# Mutations at a nanobody interface with a nematode SH3 domain

The site on this SH3 domain-containing protein from Ascaridoidea poses a mixed chemical problem. Its strands expose a glutamate among tyrosines and an isoleucine, with charged loops alongside, so a binder must cover nonpolar surface while providing partners for polar groups.

Target sequence: MMTSSENNTSNAEHEIRNDDKTKQICRVLYDFNANADDEITIKAGDCVIIEGRINDDWLYGYTISDKSKTGRFPTTYVTQ

Starting nanobody: EVQLVESGGGLVQAGGSLRLSCVASGILVRLNRMAWYRQPPGNERDWVATIKGGIIWYADSVKGRFTVSRDNAKNTLYLQMNSLEPEDTATYYCWDADNDIWGQGTLVTVSS

In silico complex, binder last:
């Protein structure tokens, strides 16, 4: 069910129609602490840029708060 | 200025192999976060793999068949593609994530 709080997302979706280089941005739901060199830590309340899907369980990308750290994180820990 | 030039694409039969090259200028491929993406005909650009430092991330759909490597002396990023299938047909792009620079792409067509 749609809510009224989505008014700001329509502007972002309008820019996505120029779509060639636009990355998917998702909100972090739960904290995940990296346990390996190919993982990154993400914190609830931050947003992530998704660069790619590894498989059903893992995404690859970085947080908006620290784009210098890149790696994989669990798919179910972010909204899509 | 930064430039990336892909090459090595072409027509290949299913089960075959190709090696793509991305020659860089204006950056050092060993230092930057570098990636391969592909765009199948009529579809969105999909992530294939990223290399940074000593770590490589792959989409599972290509893992074990595709290998990313570098030749630092030639400042070149490679994508070795083995066991190609028709669904690998796409234009393949090299990307320098640090500068947000894309190459112009090289077309790979895999026939059944």
């Amino acid at each position: 069910m749609m809510t009224s709080s989505e008014n700001n997302t329509s502007n972002a979706e309008h820019e996505i129609r120029n779509d060639d280089k636009t990355k998917q941005i998702c909100r972090v739901l739960y904290d995940f602490n990296a346990n390996a060199d190919d993982e990154i830590t993400i914190k609830a309340g931050d947003c992530v840029i998704i660069e790619g899907r590894i498989n059903d369980d893992w995404l690859y990308g970085y947080t908006i708060s620290d784009k210098s750290k890149t790696g994989r994180f669990p798919t179910t820990y972010v909204t899509q | 200025e930064v430039q990336l030039v892909e090459s090595g694409g072409g027509l290949v039969q299913a089960g075959g192999s190709l090696r793509l090259s991305c020659v860089a200028s204006g950056i050092l491929v060993r230092l930057n976060r570098m990636a391969w993406y592909r765009q199948p005909p009529g579809n969105e650009r999909d992530w294939v793999a990223t290399i940074k430092g000593g770590i490589i991330w792959y989409a599972d759909s290509v893992k074990g068949r595709f290998t990313v490597s570098r030749d630092n002396a030639k400042n070149t990023l490679y994508l070795q593609m083995n066991s190609l299938e028709p669904e690998d047909t796409a234009t393949y792009y090299c990307w320098d994530a640090d500068n947000d620079i894309w190459g112009q792409g090289t077309l790979v067509t895999v026939s059944s």

All structures and binding changes come from computational prediction of each variant's interface, and none is measured. Numbering is sequential along each chain. Each mutant derives from the template, the best design so far.

Initially, binder Arg33 forms a salt bridge with target Glu51, binder Trp47 and Trp57 lie against target Tyr60, and binder Asp60 hydrogen-bonds to target Asn55 and the Ile54 backbone.

## Threonine 50 to proline

Binder Thr50, in CDR2, rests against target Tyr60. With proline, predicted affinity falls sharply. No reliable pose emerges, possibly because proline distorts the local backbone.

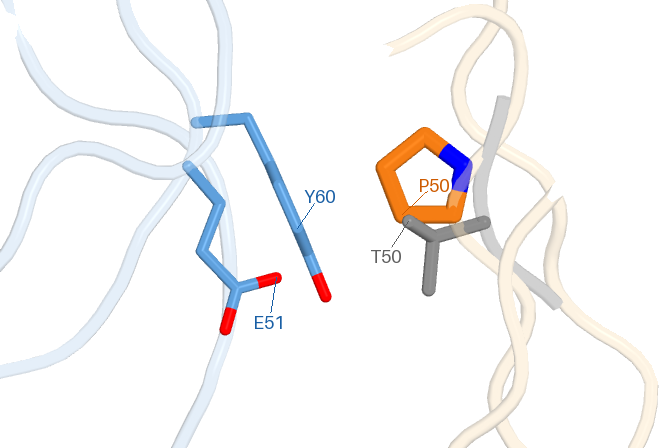
Threonine 50 to proline on the template's pose, with the old side chain gray, the new one orange, and target Glu51 and Tyr60 blue. Dashes in these pictures mark polar contacts in a single prediction; only those that persist from model to model count as bonds in the text.

## Tyrosine 58 to methionine

Binder Tyr58, in CDR2, only grazes target Ile54. Methionine improves the modelled interface, and this mutant becomes the template. Met58 is equally peripheral, and binder Lys52 loses its hydrogen bond to the target Ser68 backbone, so the contacts do not explain the gain.

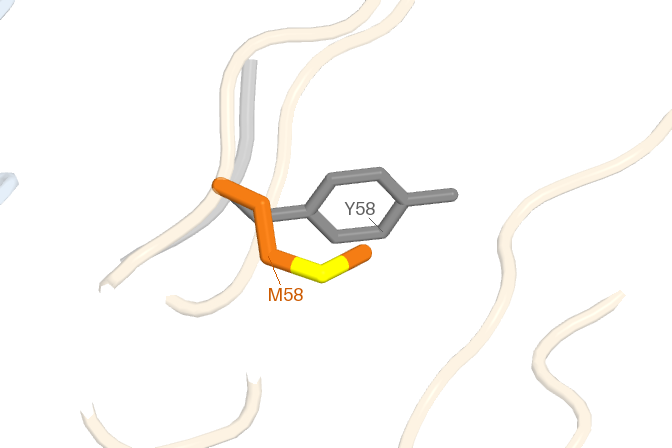
Tyrosine 58 to methionine, with no target residue near enough to draw.

## Alanine 97 to phenylalanine

Binder Ala97, in CDR3, has no lasting target contact. Phenylalanine is predicted to be very harmful. The complex has no dependable pose, suggesting that this template accommodates the ring poorly.

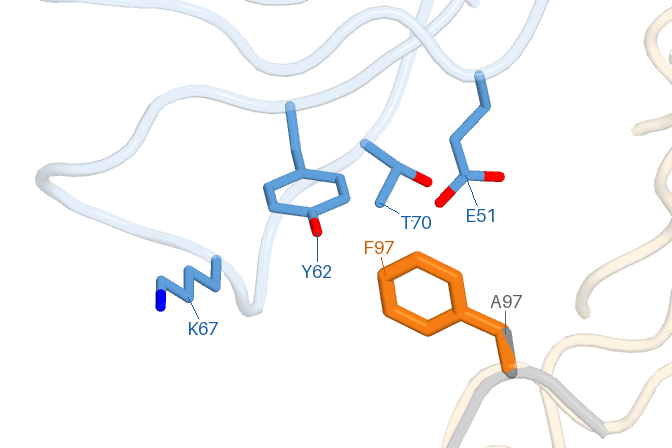
Alanine 97 to phenylalanine on the template's pose, with target Glu51, Tyr62, Lys67 and Thr70.

## Arginine 33 to histidine, methionine 58 to serine

Binder Arg33, in CDR1, pairs with target Glu51, hydrogen-bonds to Tyr60 and touches Thr70, while binder Met58 brushes target Ile54. Predicted binding is greatly reduced, and the pose is uncertain. Loss of the salt bridge is a plausible cause, although the two mutations are not separated.

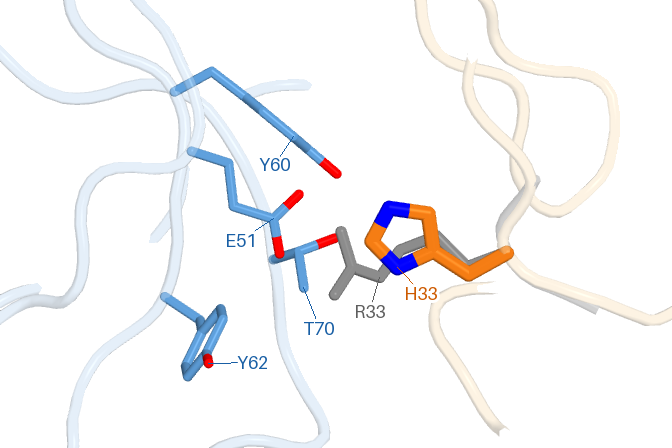
Arginine 33 to histidine on the template's pose, with target Glu51, Tyr60, Tyr62 and Thr70.

## Isoleucine 55 to threonine, alanine 59 to valine

In CDR2, Ile55 lies against target Asp37 and Asp38, and Ala59 skims target Arg53 and Ile54. Predicted affinity rises, and both mutations are carried forward.

Thr55 keeps the Asp38 contact and Val59 stays marginal. Binder Lys52 regains its bond to target Ser68, and binder Trp57 now reaches target Thr70. A small polar residue may suit the acidic loop better than isoleucine, but either mutation could be responsible.

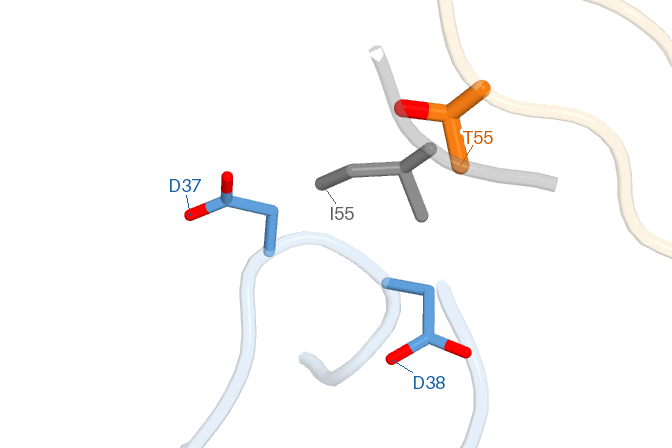
Isoleucine 55 to threonine, with target Asp37 and Asp38.

## Arginine 33 to methionine, tryptophan 57 to phenylalanine, tryptophan 95 to lysine

Binder Arg33 and Trp95 both contact target Glu51. Binder Trp57 covers target Asp38, Tyr60, Thr70 and Gly71 and hydrogen-bonds to the Asp38 backbone. The modelled interface deteriorates severely, leaving no trustworthy pose. Removing a charged partner and two indole rings together probably costs both polar bonds and packing.

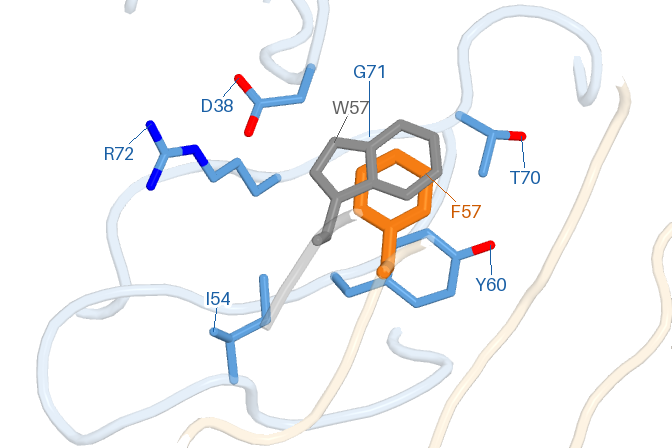
Tryptophan 57 to phenylalanine, with target Asp38, Tyr60, Thr70 and Gly71.

## Threonine 50 to leucine, lysine 52 to arginine

Binder Thr50 touches target Tyr60, and binder Lys52 bonds to the target Ser68 backbone. Predicted affinity falls steeply. The binder cannot be placed reliably; crowding by either larger side chain is one possible explanation.

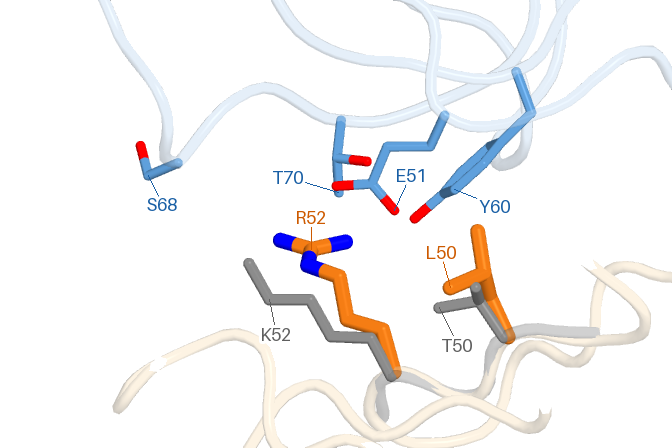
Threonine 50 to leucine and lysine 52 to arginine on the template's pose, with target Glu51, Tyr60, Ser68 and Thr70.

## Threonine 50 to serine

This mutation removes a methyl group from binder Thr50, beside target Tyr60. Predicted binding is essentially unchanged, and the template stands. Ser50 keeps the contact and adds a hydrogen bond to Tyr60, suggesting that the methyl is dispensable.

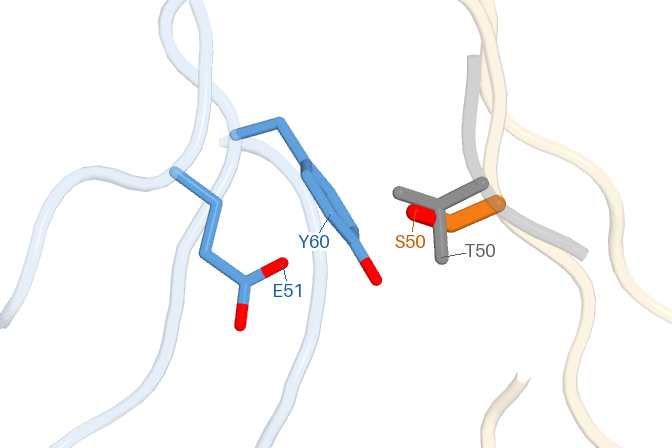
Threonine 50 to serine, with target Glu51 and Tyr60.

## Threonine 55 to lysine

Binder Thr55 sits against target Asp38. Lysine is predicted to be harmless, but is not retained. The pose shifts and Lys55 meets target Asp37, while binder Lys52 and Trp57 lose their respective contacts with target Ser68 and Thr70. These losses may offset any attraction to the acidic loop.

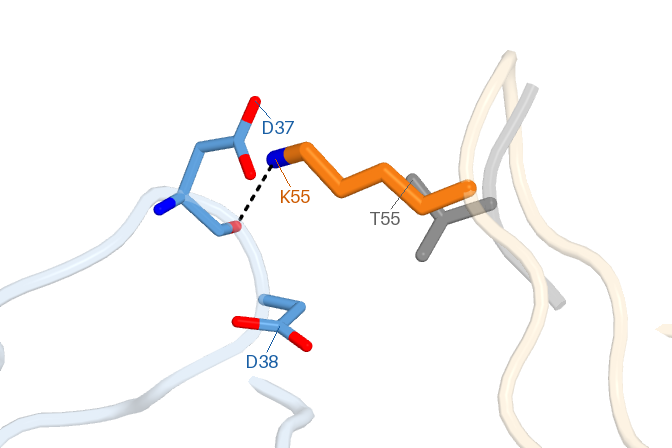
Threonine 55 to lysine, with target Asp37 and Asp38.

## Threonine 50 to serine, methionine 58 to tyrosine

Binder Thr50 contacts target Tyr60, and binder Met58 lightly touches target Ile54. Predicted affinity holds about level, so the template remains. Both replacements keep those contacts, and methionine's earlier advantage appears to depend on the surrounding sequence.

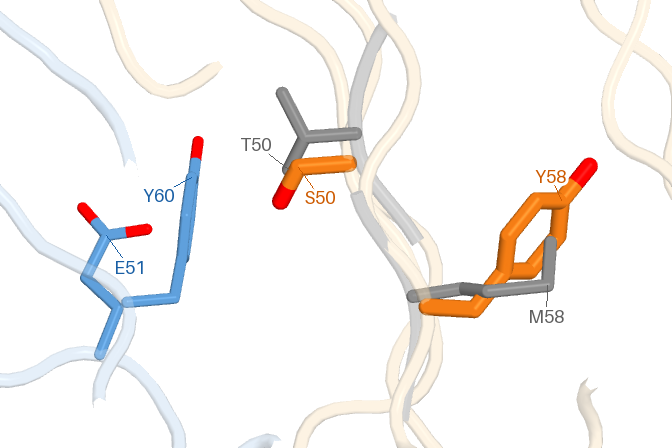
Threonine 50 to serine and methionine 58 to tyrosine, with target Glu51 and Tyr60.

## Threonine 55 to arginine, tryptophan 57 to aspartate

Both binder residues contact target Asp38, and Trp57 also spans target Tyr60, Thr70 and Gly71. The pair of mutations is predicted to be very harmful. In a different pose, Arg55 grazes target Asp37 and Asp57 has no persistent partner. Replacing a broad ring with a negative charge near an acidic loop is the likelier cause, though it is not isolated.

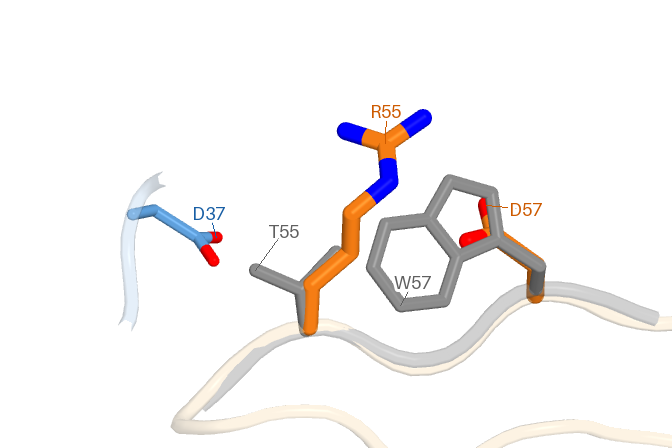
Threonine 55 to arginine and tryptophan 57 to aspartate, with the template overlaid on the mutant's pose and target Asp37 drawn.

## Arginine 33 to threonine

Binder Arg33 engages target Glu51, Tyr60 and Thr70. With threonine alone, predicted binding is greatly reduced. No convincing pose remains, probably because a short, neutral side chain supplies neither arginine's reach nor its charge.

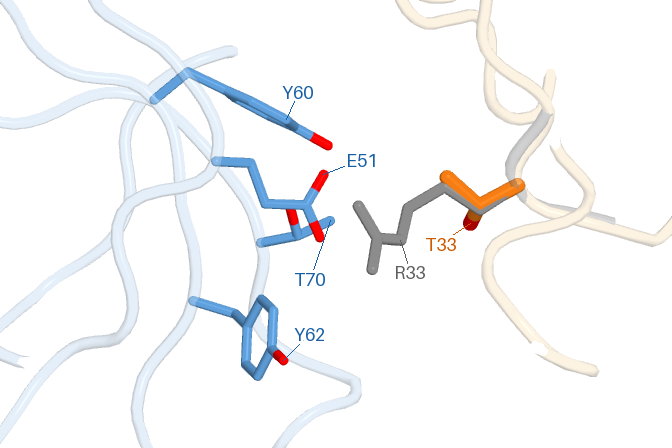
Arginine 33 to threonine on the template's pose, with target Glu51, Tyr60, Tyr62 and Thr70.

## Arginine 33 to histidine, methionine 58 to glycine

Binder Arg33 holds the salt bridge to target Glu51, whereas binder Met58 scarcely meets target Ile54. The modelled interface deteriorates markedly.

In a shifted pose, His33 hydrogen-bonds to target Glu51 and touches Tyr62 and Thr70. Binder Tyr37, Thr50 and Lys52 gain hydrogen bonds, but Thr55 leaves target Asp38, and Trp57 loses its Asp38 bond and Thr70 contact. The new bonds apparently cannot replace the salt bridge and the hold on the acidic loop; glycine may also loosen CDR2.

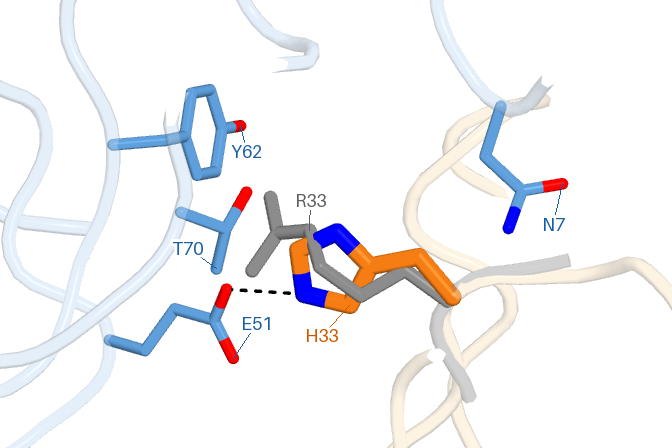
Arginine 33 to histidine, with the template overlaid on the mutant's pose and target Asn7, Glu51, Tyr62 and Thr70 drawn.

## Arginine 33 to tyrosine

An aromatic ring replaces the binder arginine that links target Glu51, Tyr60 and Thr70. Predicted affinity falls far below the template's. The pose is unresolved, suggesting that bulk and a hydroxyl cannot substitute for the guanidinium group.

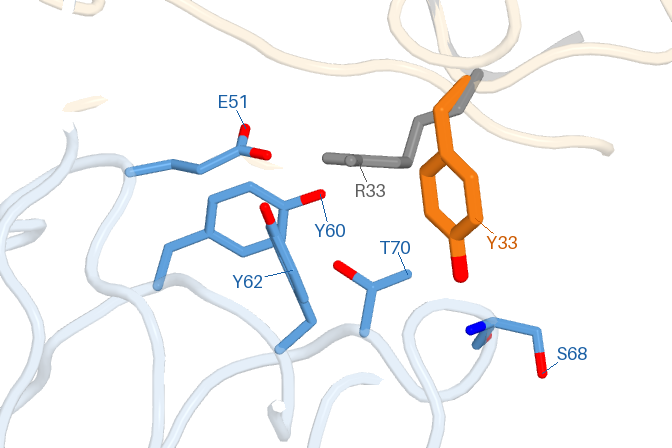
Arginine 33 to tyrosine on the template's pose, with target Glu51, Tyr60, Tyr62 and Thr70.

## Arginine 30 to serine, threonine 50 to serine, alanine 97 to phenylalanine

Binder Arg30 and Ala97 lack stable target contacts, and Thr50 rests on target Tyr60. Predicted binding is improved, and all three mutations enter the template.

Ser30 has no steady partner, Ser50 hydrogen-bonds to target Tyr60, and Phe97 lies against target Tyr62 and Lys67. Binder Arg33 and Tyr37 gain hydrogen bonds to target Thr70 and Glu51, respectively. Binder Trp95 meets target Lys23, while binder Lys52 releases target Ser68.

The added aromatic packing plausibly helps. However, Phe97 alone is predicted to be very harmful in an earlier template, and Ser50 alone is neutral, so no single mutation can take the credit.

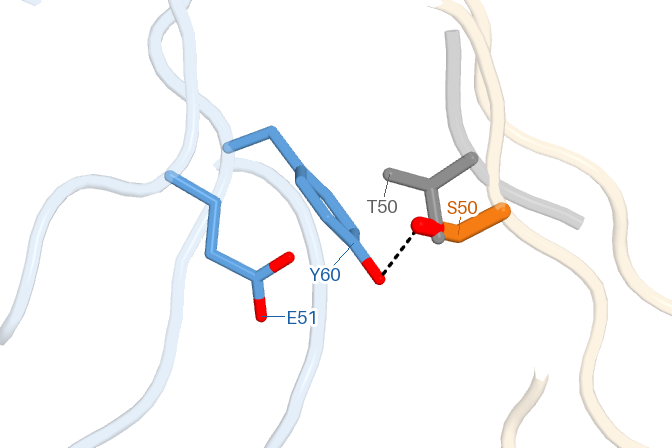
Threonine 50 to serine, with target Glu51 and Tyr60.

## Serine 50 to arginine, threonine 55 to tyrosine, valine 59 to serine

Binder Ser50 bonds to target Tyr60, Thr55 touches target Asp38, and Val59 borders target Arg53 and Ile54. The modelled interface deteriorates drastically, with no credible pose. Arginine may be too large for position 50, although the other mutations could contribute.

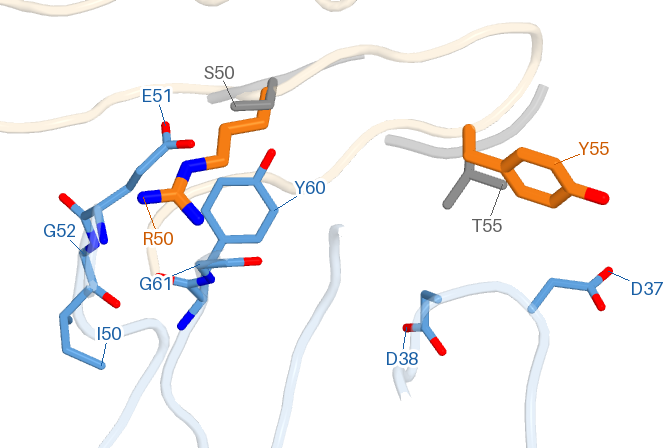
Serine 50 to arginine and threonine 55 to tyrosine on the template's pose, with target Asp37, Asp38, Glu51 and Tyr60.

## Phenylalanine 97 to tyrosine

This mutation adds a hydroxyl to the binder ring lying against target Tyr62 and Lys67. Predicted affinity falls sharply. Tyr97 keeps both contacts and adds a hydrogen bond to the Lys67 backbone, so the contacts leave the loss unexplained.

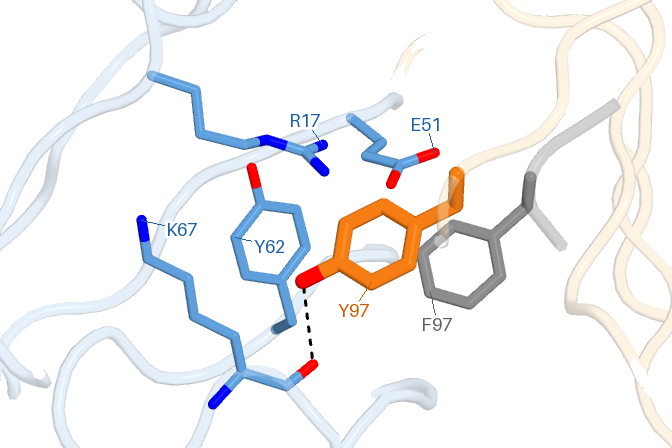
Phenylalanine 97 to tyrosine, with target Arg17, Glu51, Tyr62 and Lys67.

## The resulting design and the target's preferences

The best design carries Ser30, Ser50, Thr55, Met58, Val59 and Phe97. Its interface is modelled with confidence, and predicted binding is greatly improved over the start.

Final sequence: EVQLVESGGGLVQAGGSLRLSCVASGILVSLNRMAWYRQPPGNERDWVASIKGGTIWMVDSVKGRFTVSRDNAKNTLYLQMNSLEPEDTATYYCWDFDNDIWGQGTLVTVSS

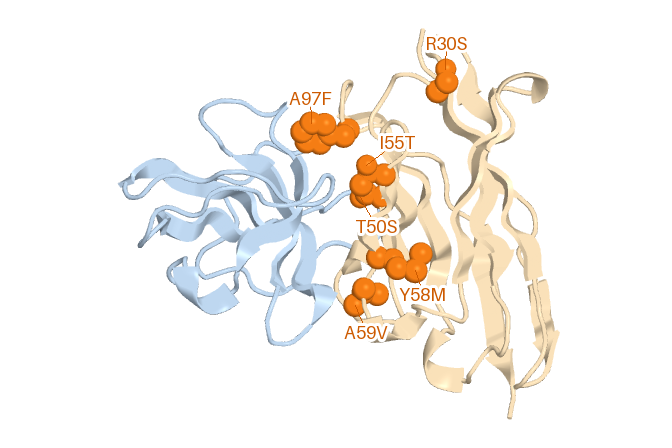
The final complex, with the target pale blue, the binder pale orange and the mutated side chains as orange spheres.

The predictions favor arginine at binder position 33, pairing with target Glu51, and tryptophan at 57, spanning target Tyr60 and the acidic loop. They also favor serine or threonine at 50, threonine or lysine at 55 and, in the final background, phenylalanine at 97. Binder Trp95 and the unmutated framework residues Tyr37, Trp47, Asp60 and Trp102 complete the interface, while positions 30, 58 and 59 make little or no contact.

The predictions disfavor replacing Arg33, proline at 50 and tyrosine at 97. On the weaker evidence of combined mutations, they also disfavor bulky residues at 50 and the loss of Trp57. An extra hydrogen bond is not by itself enough to raise predicted affinity at this site.